# Editing a minibinder against an archaeal HD domain-containing protein

Target, an HD domain-containing protein from Archaea: MPDKLFAINLLKKEGADERVIKHCIAVSKLAVEIACKISKKNKIDVDLNLVKIGGLLHDLGRSKTHGIAHGIVGAEILRNLIKDINLSPNDKIFIEKLARICERHIGAGIDKEEATILGIGEKDYLPETIEEKIIAHADNLIAQDKVAGIEQTIENFERKLGKNHKAVKRIVELNNYINSLLKYSIGLNK

Starting minibinder, 66 residues: PDREALRRFARRFHERYGYDVDFEEAKSREGLEKLLSIFLLQSAYDGDFYDDDDMEAELRDIIRQQ

Folding the sequences together gives this model.
């Protein structure tokens, strides 16, 4: 099963610099804190190990590029590991979940129209699982290696894309969704 | 458009984001405005790894002078 040592060694092996590694550690720590709170308040099963390792590896693709494709590049690196016949079936499933986290973490995800314009693919890359959503949101809260809050991210996207842009709306909606889970039980333990 | 300025912008855009500017398309104002929208989308999704204010201003100046 991939652990913290595996994740840090993979980042270093692929050539991630110290800035990227410090960022990933900060995101992982915050994402686990959010995941723990959500799990306690809502009785939702959140895979805390997936959140921890997913946070550490979400920017793996920045070892190769800092462009928007870094999400897909990170997913590709991880999916190439799945081809290793020495991995257990459970480890392969876990690594595929990590790959999905990588390609769906930027902003609040990238829809098919945006992905096509950017040349990164012809499908949606939107966070769907709770773990994917927690990591995308935690990433949006962090500037470099410190928690800065959602407002900096929203302001940056609004300044560049306009307040009515769908990418901005997705970030606001993700923030509202995660905050609703932190503040209220939504009856998921019926 | 200012060809030297555009080539400097394109080199930095490629180095930073891996994007290859289509110089034939960039000959028109419409092509330059499309390039700006792609750059801004890339820059927004970068998150704070780069400070793109100077590159944005350079491209807007190229468009304004077209």
């Amino acid at each position: 099963m991939p652990d913290k040592l595996f994740a840090i060694n993979l980042l270093k092996k692929e050539g991630a610099d110290e800035r990227v590694i410090k960022h990933c550690i900060a995101v992982s720590k915050l994402a686990v804190e959010i995941a723990c709170k959500i799990s306690k308040k809502n009785k939702i099963d959140v895979d805390l190990n997936l959140v921890k390792i997913g946070g550490l590896l979400h920017d793996l693709g920045r070892s190769k590029t800092h462009g928007i494709a870094h999400g897909i590049v990170g997913a590709e690196i991880l999916r190439n590991l799945i081809k290793d016949i020495n991995l257990s079936p459970n480890d392969k499933i876990f690594i595929e979940k990590l790959a999905r986290i990588c390609e769906r973490h930027i902003g609040a995800g990238i829809d098919k129209e945006e992905a096509t314009i950017l040349g990164i693919g012809e499908k949606d890359y939107l966070p769907e699982t709770i773990e994917e959503k927690i990591i995308a949101h935690a990433d949006n809260l962090i500037a470099q290696d410190k928690v800065a809050g959602i407002e900096q991210t929203i302001e940056n996207f609004e300044r560049k894309l306009g307040k009515n842009h769908k990418a901005v709306k997705r970030i606001v909606e993700l923030n509202n969704y995660i905050n609703s889970l932190l503040k209220y039980s939504i009856g998921l333990n019926k | 458009p200012d060809r030297e300025a555009l080539r400097r912008f394109a080199r930095r855009f490629h180095e930073r984001y891996g994007y290859d500017v289509d110089f034939e398309e960039a000959k028109s104002r419409e092509g330059l405005e499309k390039l700006l929208s792609i750059f801004l989308l890339q820059s927004a999704y970068d998150g704070d790894f780069y400070d793109d204010d100077d590159m944005e201003a350079e491209l807007r100046d190229i468009i304004r002078q077209q």

The site combined a largely hydrophobic patch (target Ile68, Ile106, Leu118, Phe157 and Leu161) with a loop around His66 and Gly67 and the basic residues Arg19, Arg62, Arg159 and Lys160. The binder met it mainly through helix 3.

All structures and outcomes here were computed, and none was checked by experiment. Each step was made from, and compared with, the best design so far, called the reference.

## Step 1: D48Q

Binder Asp48, in helix 3, only grazed target Ala143 and Gln144. With glutamine there, predicted affinity was about the same, and the edit was not kept.

The Gln48 backbone hydrogen-bonded to target Gln144, while binder Gln42 lost its bond to the backbone of target Ile68. Such gains and losses may have cancelled out.

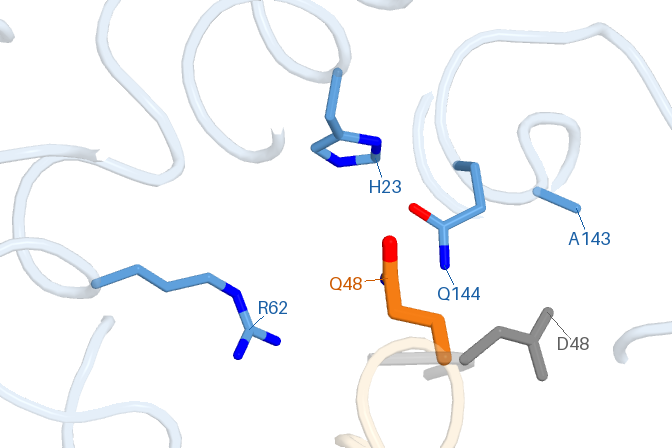
D48Q, with the old side chain in gray, the new one in orange, and target His23, Arg62, Ala143 and Gln144 in blue. The close-ups each come from a single predicted structure, whose polar contacts are dashed; the discussion ignores those that don't recur across predictions.

## Step 2: G18D

Gly18, in the loop after binder helix 1, had no consistent contact with the target. Aspartate gave higher predicted affinity, and this design became the reference.

Asp18 merely brushed target Thr65, so the contacts did not explain the gain.

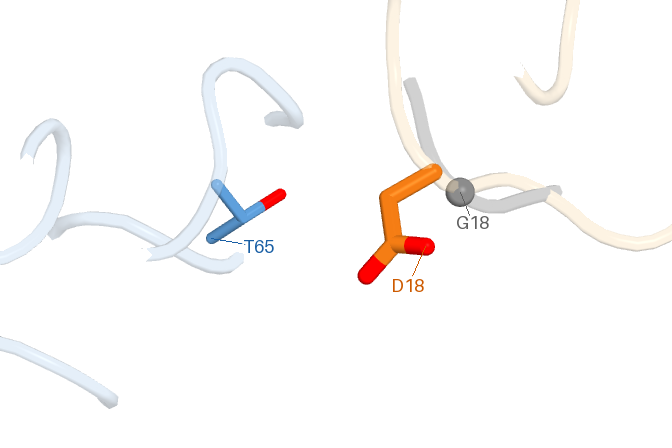
G18D beside target Thr65.

## Step 3: Y45I

Binder Tyr45, in helix 3, lay against target Ile68, Ile106, Gly107, Ile110 and Phe157, and hydrogen-bonded to Arg170 and the Gly109 backbone. Predicted affinity was lower with isoleucine, so tyrosine stayed.

Ile45 still touched target Ile68, Ile106 and Phe157 but made no hydrogen bonds. This pocket probably rewarded both the reach of the ring and its polar tip.

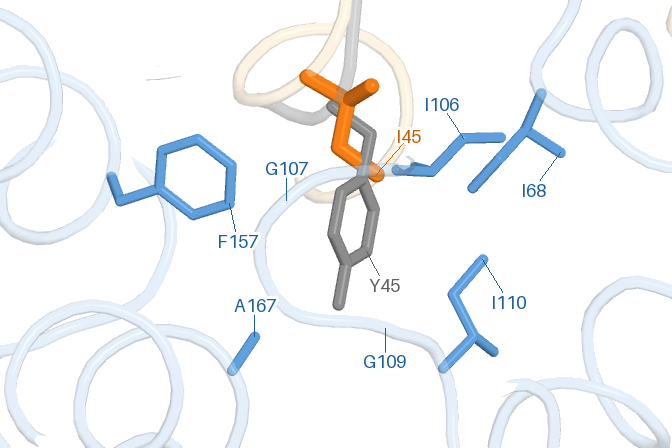
Y45I among target Ile68, Ile106, Gly107, Gly109, Ile110 and Phe157.

## Step 4: F49W

At the end of binder helix 3, Phe49 rested on target Arg19 and Arg62, with its backbone hydrogen-bonded to Arg19. Tryptophan raised predicted affinity and was carried forward.

Trp49 kept those contacts, reached target Val20, His23 and His66, and hydrogen-bonded to His66. The indole likely helped by offering more surface and an NH donor that phenylalanine lacks.

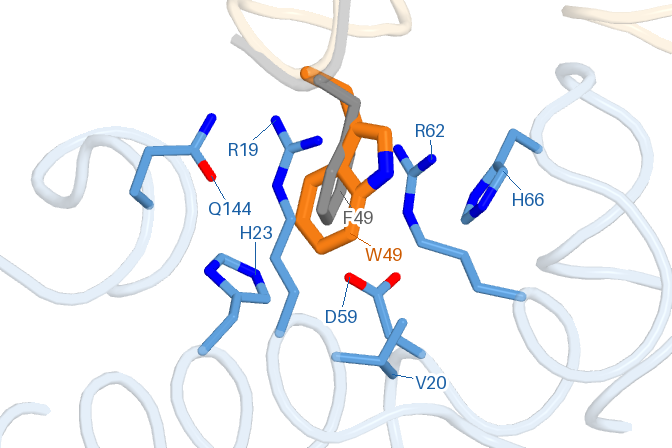
F49W with target Arg19, Val20, His23, Arg62 and His66.

## Step 5: S43K/Y45W/G47W/W49N

In binder helix 3, Ser43 hydrogen-bonded to target Lys160, Tyr45 filled the pocket by target Ile106, Gly47 skimmed target Asn156 and Lys160, and Trp49 covered the patch around target Arg19. Predicted affinity came out far lower, and the set was discarded.

The binder shifted. Trp47 took over much of the patch vacated by Asn49, while Lys43 and Trp45 kept some packing but made no hydrogen bonds. Bulk at position 47 may have pushed the helix out of place, though no single edit could be blamed.

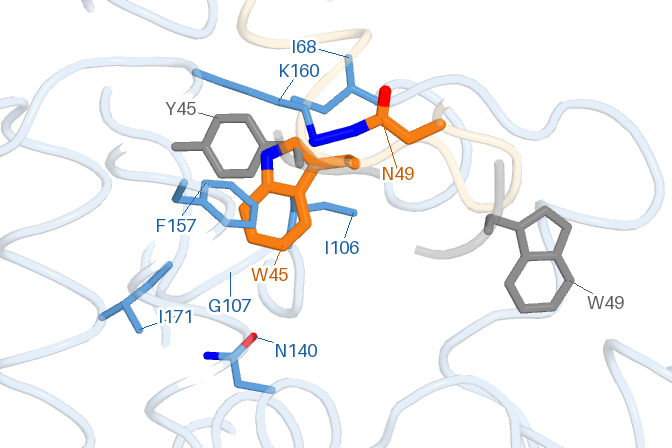
Y45W and W49N, with target Ile68, Ile106, Phe157, Lys160 and Ile171.

## Step 6: L40R

Binder Leu40, in helix 3, leaned on target Lys160. The arginine variant had lower predicted affinity and was dropped.

Arg40 hydrogen-bonded to the backbone of target Lys160 but lost the packing. Binder Asp53 and Glu56 gained salt bridges to that lysine, while binder Ser43 lost its backbone bond to it. Nonpolar contact may have been worth more here than the added polar interactions.

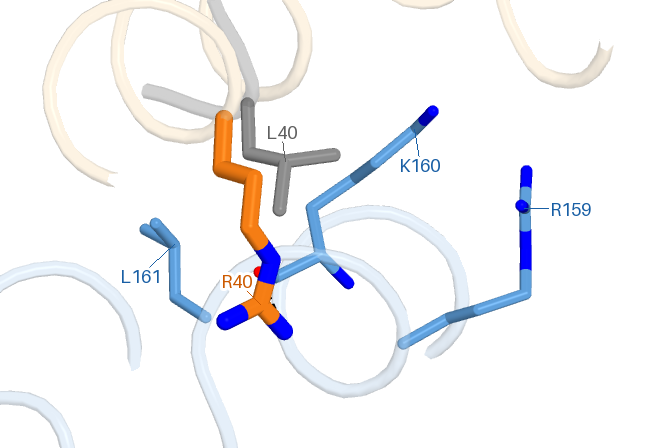
L40R near target Arg159, Lys160 and Leu161.

## Step 7: W49I

Binder Trp49 spanned target Arg19, Val20, His23, Arg62 and His66. Isoleucine lowered predicted affinity, leaving the reference unchanged.

Ile49 made no lasting target contact, and binder Tyr50 came off target His66. A short, branched side chain apparently could not reach a surface that both aromatic residues had touched.

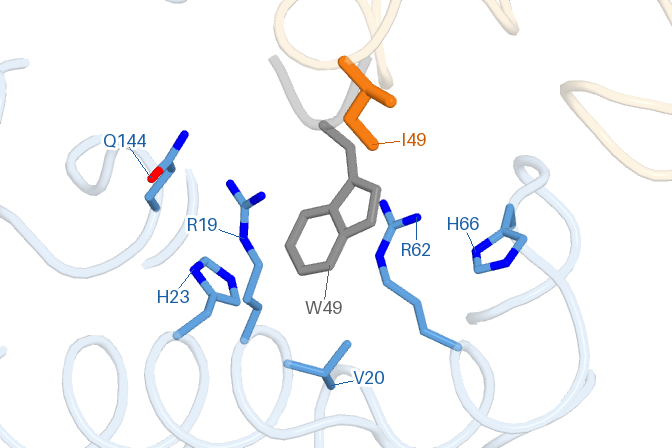
W49I with target Arg19, Val20, His23, Arg62 and His66.

## Step 8: L41Y/D46Y/Y50Q

In binder helix 3, Leu41 touched target Leu118 and Leu161, and Asp46 formed a salt bridge with target Arg62. In the following loop, Tyr50 rested on target His66. Together the edits gave higher predicted affinity, and all three entered the reference.

The binder settled into a different position. Tyr41 added contacts with target Ile68, His165 and Ala167 and a hydrogen bond to Glu114. Tyr46 hydrogen-bonded to target His70 and the backbone of His66 and Gly67, while Gln50 had no stable partner. Binder Tyr45 now reached target His70 and His105. The new tyrosines plausibly helped by combining packing with hydrogen bonding, but this step did not separate the edits.

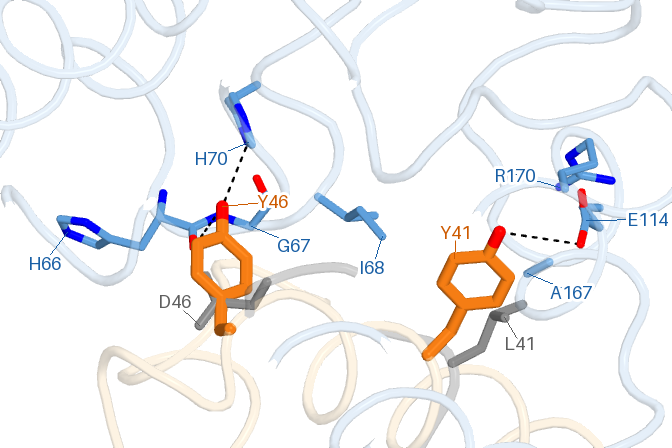
L41Y and D46Y, with target His66, Gly67, Ile68, His70, Glu114 and Ala167.

## Step 9: I38T/Q42V/S43A/Q50Y

Along binder helix 3, Ile38 touched target Ile117 and Leu118, Gln42 contacted target Ile68 and hydrogen-bonded to its backbone, and Ser43 sat against target Lys160. Binder Gln50 had no regular contact. Predicted affinity was higher for the combination, which became the reference.

Thr38 hydrogen-bonded to the backbone of target Ile117 and stayed on Leu118. Val42 and Ala43 kept their packing partners, and the restored Tyr50 made no persistent contact. The new bond or alanine's preference for helices may have contributed, though the credit could not be divided.

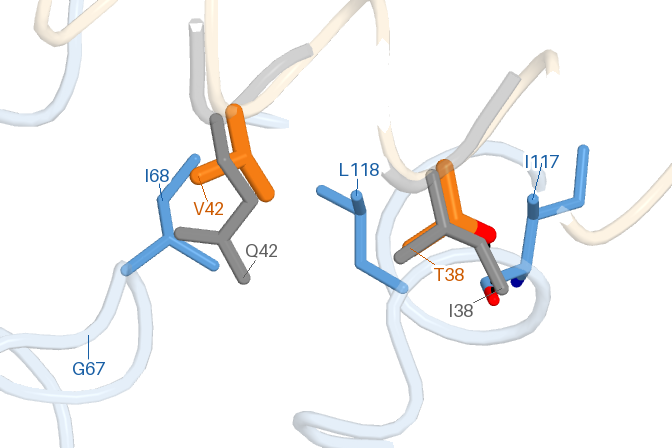
I38T and Q42V, with target Gly67, Ile68, Ile117 and Leu118.

## Step 10: Y46E

Binder Tyr46 lay on target Gly67 and hydrogen-bonded to His70 and the His66 and Gly67 backbone. Glutamate made predicted affinity far lower and was rejected.

Glu46 formed a salt bridge with target Arg62, as the original aspartate had, but gave up the tyrosine's contacts. Binder Asp18 also lost its bond to the backbone of target His66. Charge pairing seemed a poor substitute for a ring fitted against this loop.

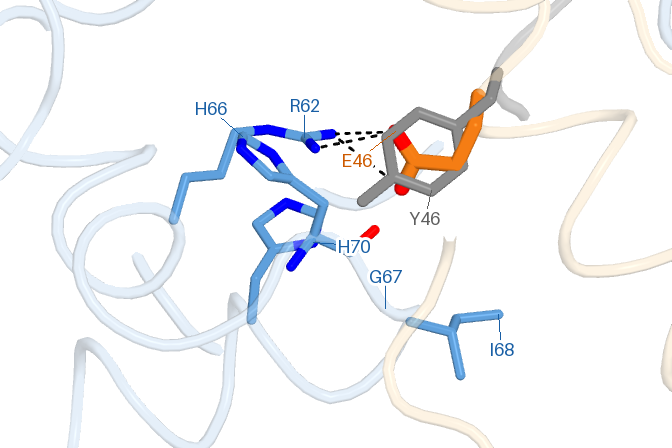
Y46E with target Arg62, His66, Gly67, Ile68 and His70.

## Step 11: Y17I/D18E/L40R/Y46L

Binder Tyr17, in helix 1, shared a backbone hydrogen bond with target Gly67, and Asp18 bonded to target Thr65 and His66. Binder Tyr46 held the same loop, while Leu40 touched target Lys160. The result was a much lower predicted affinity, and none of the edits was kept.

Ile17 and Leu46 touched the target loop without hydrogen bonds, Glu18 held only target Thr65, and Arg40 bonded to the backbone of target Arg159 and Lys160. Losing bonds to the loop was a likely cause, although L40R had also been unfavorable alone.

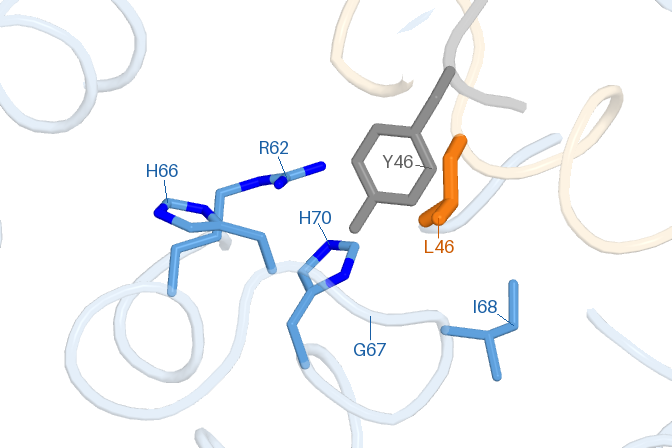
Y46L with target Arg62, His66, Gly67, Ile68 and His70.

## Step 12: Y41N

Binder Tyr41 nestled among target Ile68, Glu114, Leu118, Leu161, His165 and Ala167, hydrogen-bonding to Glu114. With asparagine, predicted affinity fell sharply, so the reference stood.

Asn41 reached only target Leu118 and Leu161. It was probably too short to fill the pocket or bond to the glutamate.

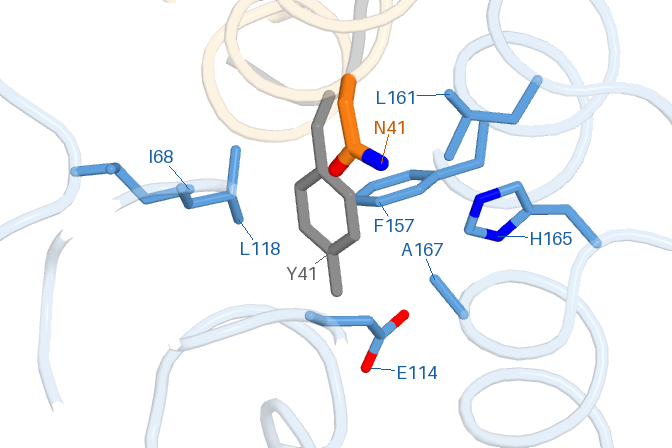
Y41N among target Ile68, Glu114, Leu118, Leu161, His165 and Ala167.

## Step 13: R16Q/G47S/D48Q

Binder Arg16, in helix 1, grazed target His66, and Gly47 grazed target Asn156. Binder Asp48 touched target Ala143 and hydrogen-bonded to Gln152, Asn156 and, through its backbone, Gln144. This variant was far lower in predicted affinity and was set aside.

Gln16 remained peripheral, and Ser47 bonded to target Asn156. Gln48 exchanged the bonds to target Gln152 and Asn156 for one to Thr153. D48Q had been neutral in step 1, before Asp48 had these partners, so its cost may have depended on the binder's position. Crowding by Ser47 was another possibility.

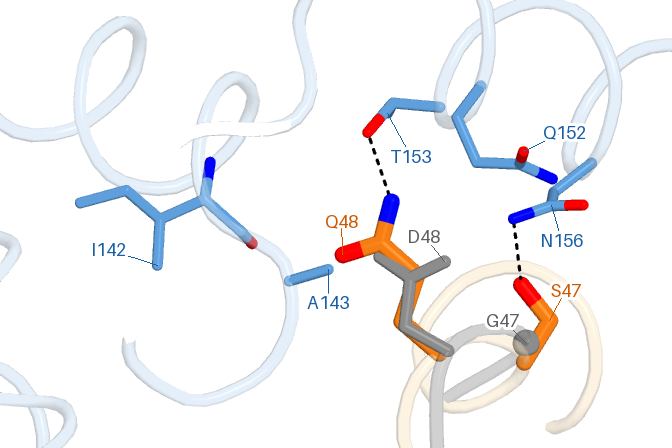
D48Q and G47S, with target Ile142, Ala143, Gln152, Thr153 and Asn156.

## Step 14: E15A

Binder Glu15, in helix 1, had no sustained contact with the target. Alanine left predicted affinity essentially unchanged and was not adopted.

Ala15 did not engage the target either, which probably explained the indifference.

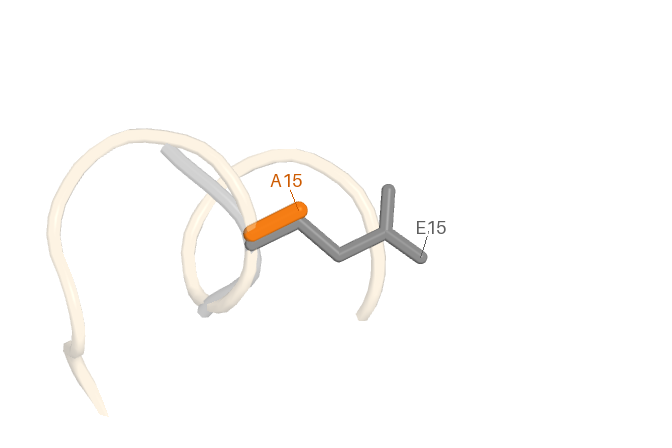
E15A, with no target residue near enough to be drawn.

## Step 15: Y41L

This edit returned binder Tyr41, which reached from target Leu118 to His165 and bonded to Glu114, to the original leucine. Predicted affinity was far lower, and tyrosine was retained.

Leu41 touched target Glu114, Leu118 and Leu161 without a hydrogen bond, and binder Tyr45 lost its bonds to target His70 and His105. Together with step 12, this suggested that neither a small polar nor a purely hydrophobic side chain could replace Tyr41, which may also have helped position Tyr45.

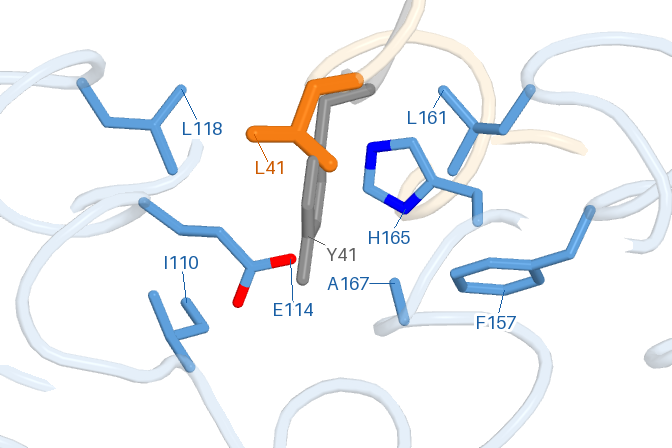
Y41L among target Glu114, Leu118, Leu161, His165 and Ala167.

## The final design and what the predictions favor

The best design came from step 9 and carried G18D/I38T/L41Y/Q42V/S43A/D46Y/F49W. Its predicted affinity was far higher than that of the start, and its interface was modelled with confidence.

Final sequence: PDREALRRFARRFHERYDYDVDFEEAKSREGLEKLLSTFLYVAAYYGDWYDDDDMEAELRDIIRQQ

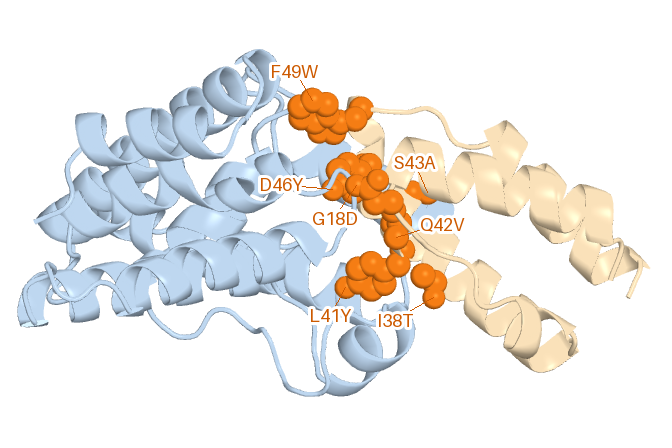
The final complex, with the target in pale blue, the binder in pale orange and side chains that differ from the start as orange spheres.

The predictions favor a binder helix bearing aromatic side chains that can also hydrogen-bond. Tyr41 suits the pocket by target Glu114, Tyr45 the one by target Ile106 and His105, and Tyr46 the loop around target Gly67. Position 49 favors a large ring against target Arg19 and Arg62, with tryptophan ahead of phenylalanine and isoleucine.

Around this core, the models favor binder Asp18 beside target Thr65 and binder Leu40 against target Lys160. The binder's Thr38, Val42, Ala43, Gly47 and Asp48 have support only from combined edits. The predictions argue against smaller side chains at the aromatic positions, against arginine at 40, and against trading Tyr46 for a salt bridge, however basic the site looks.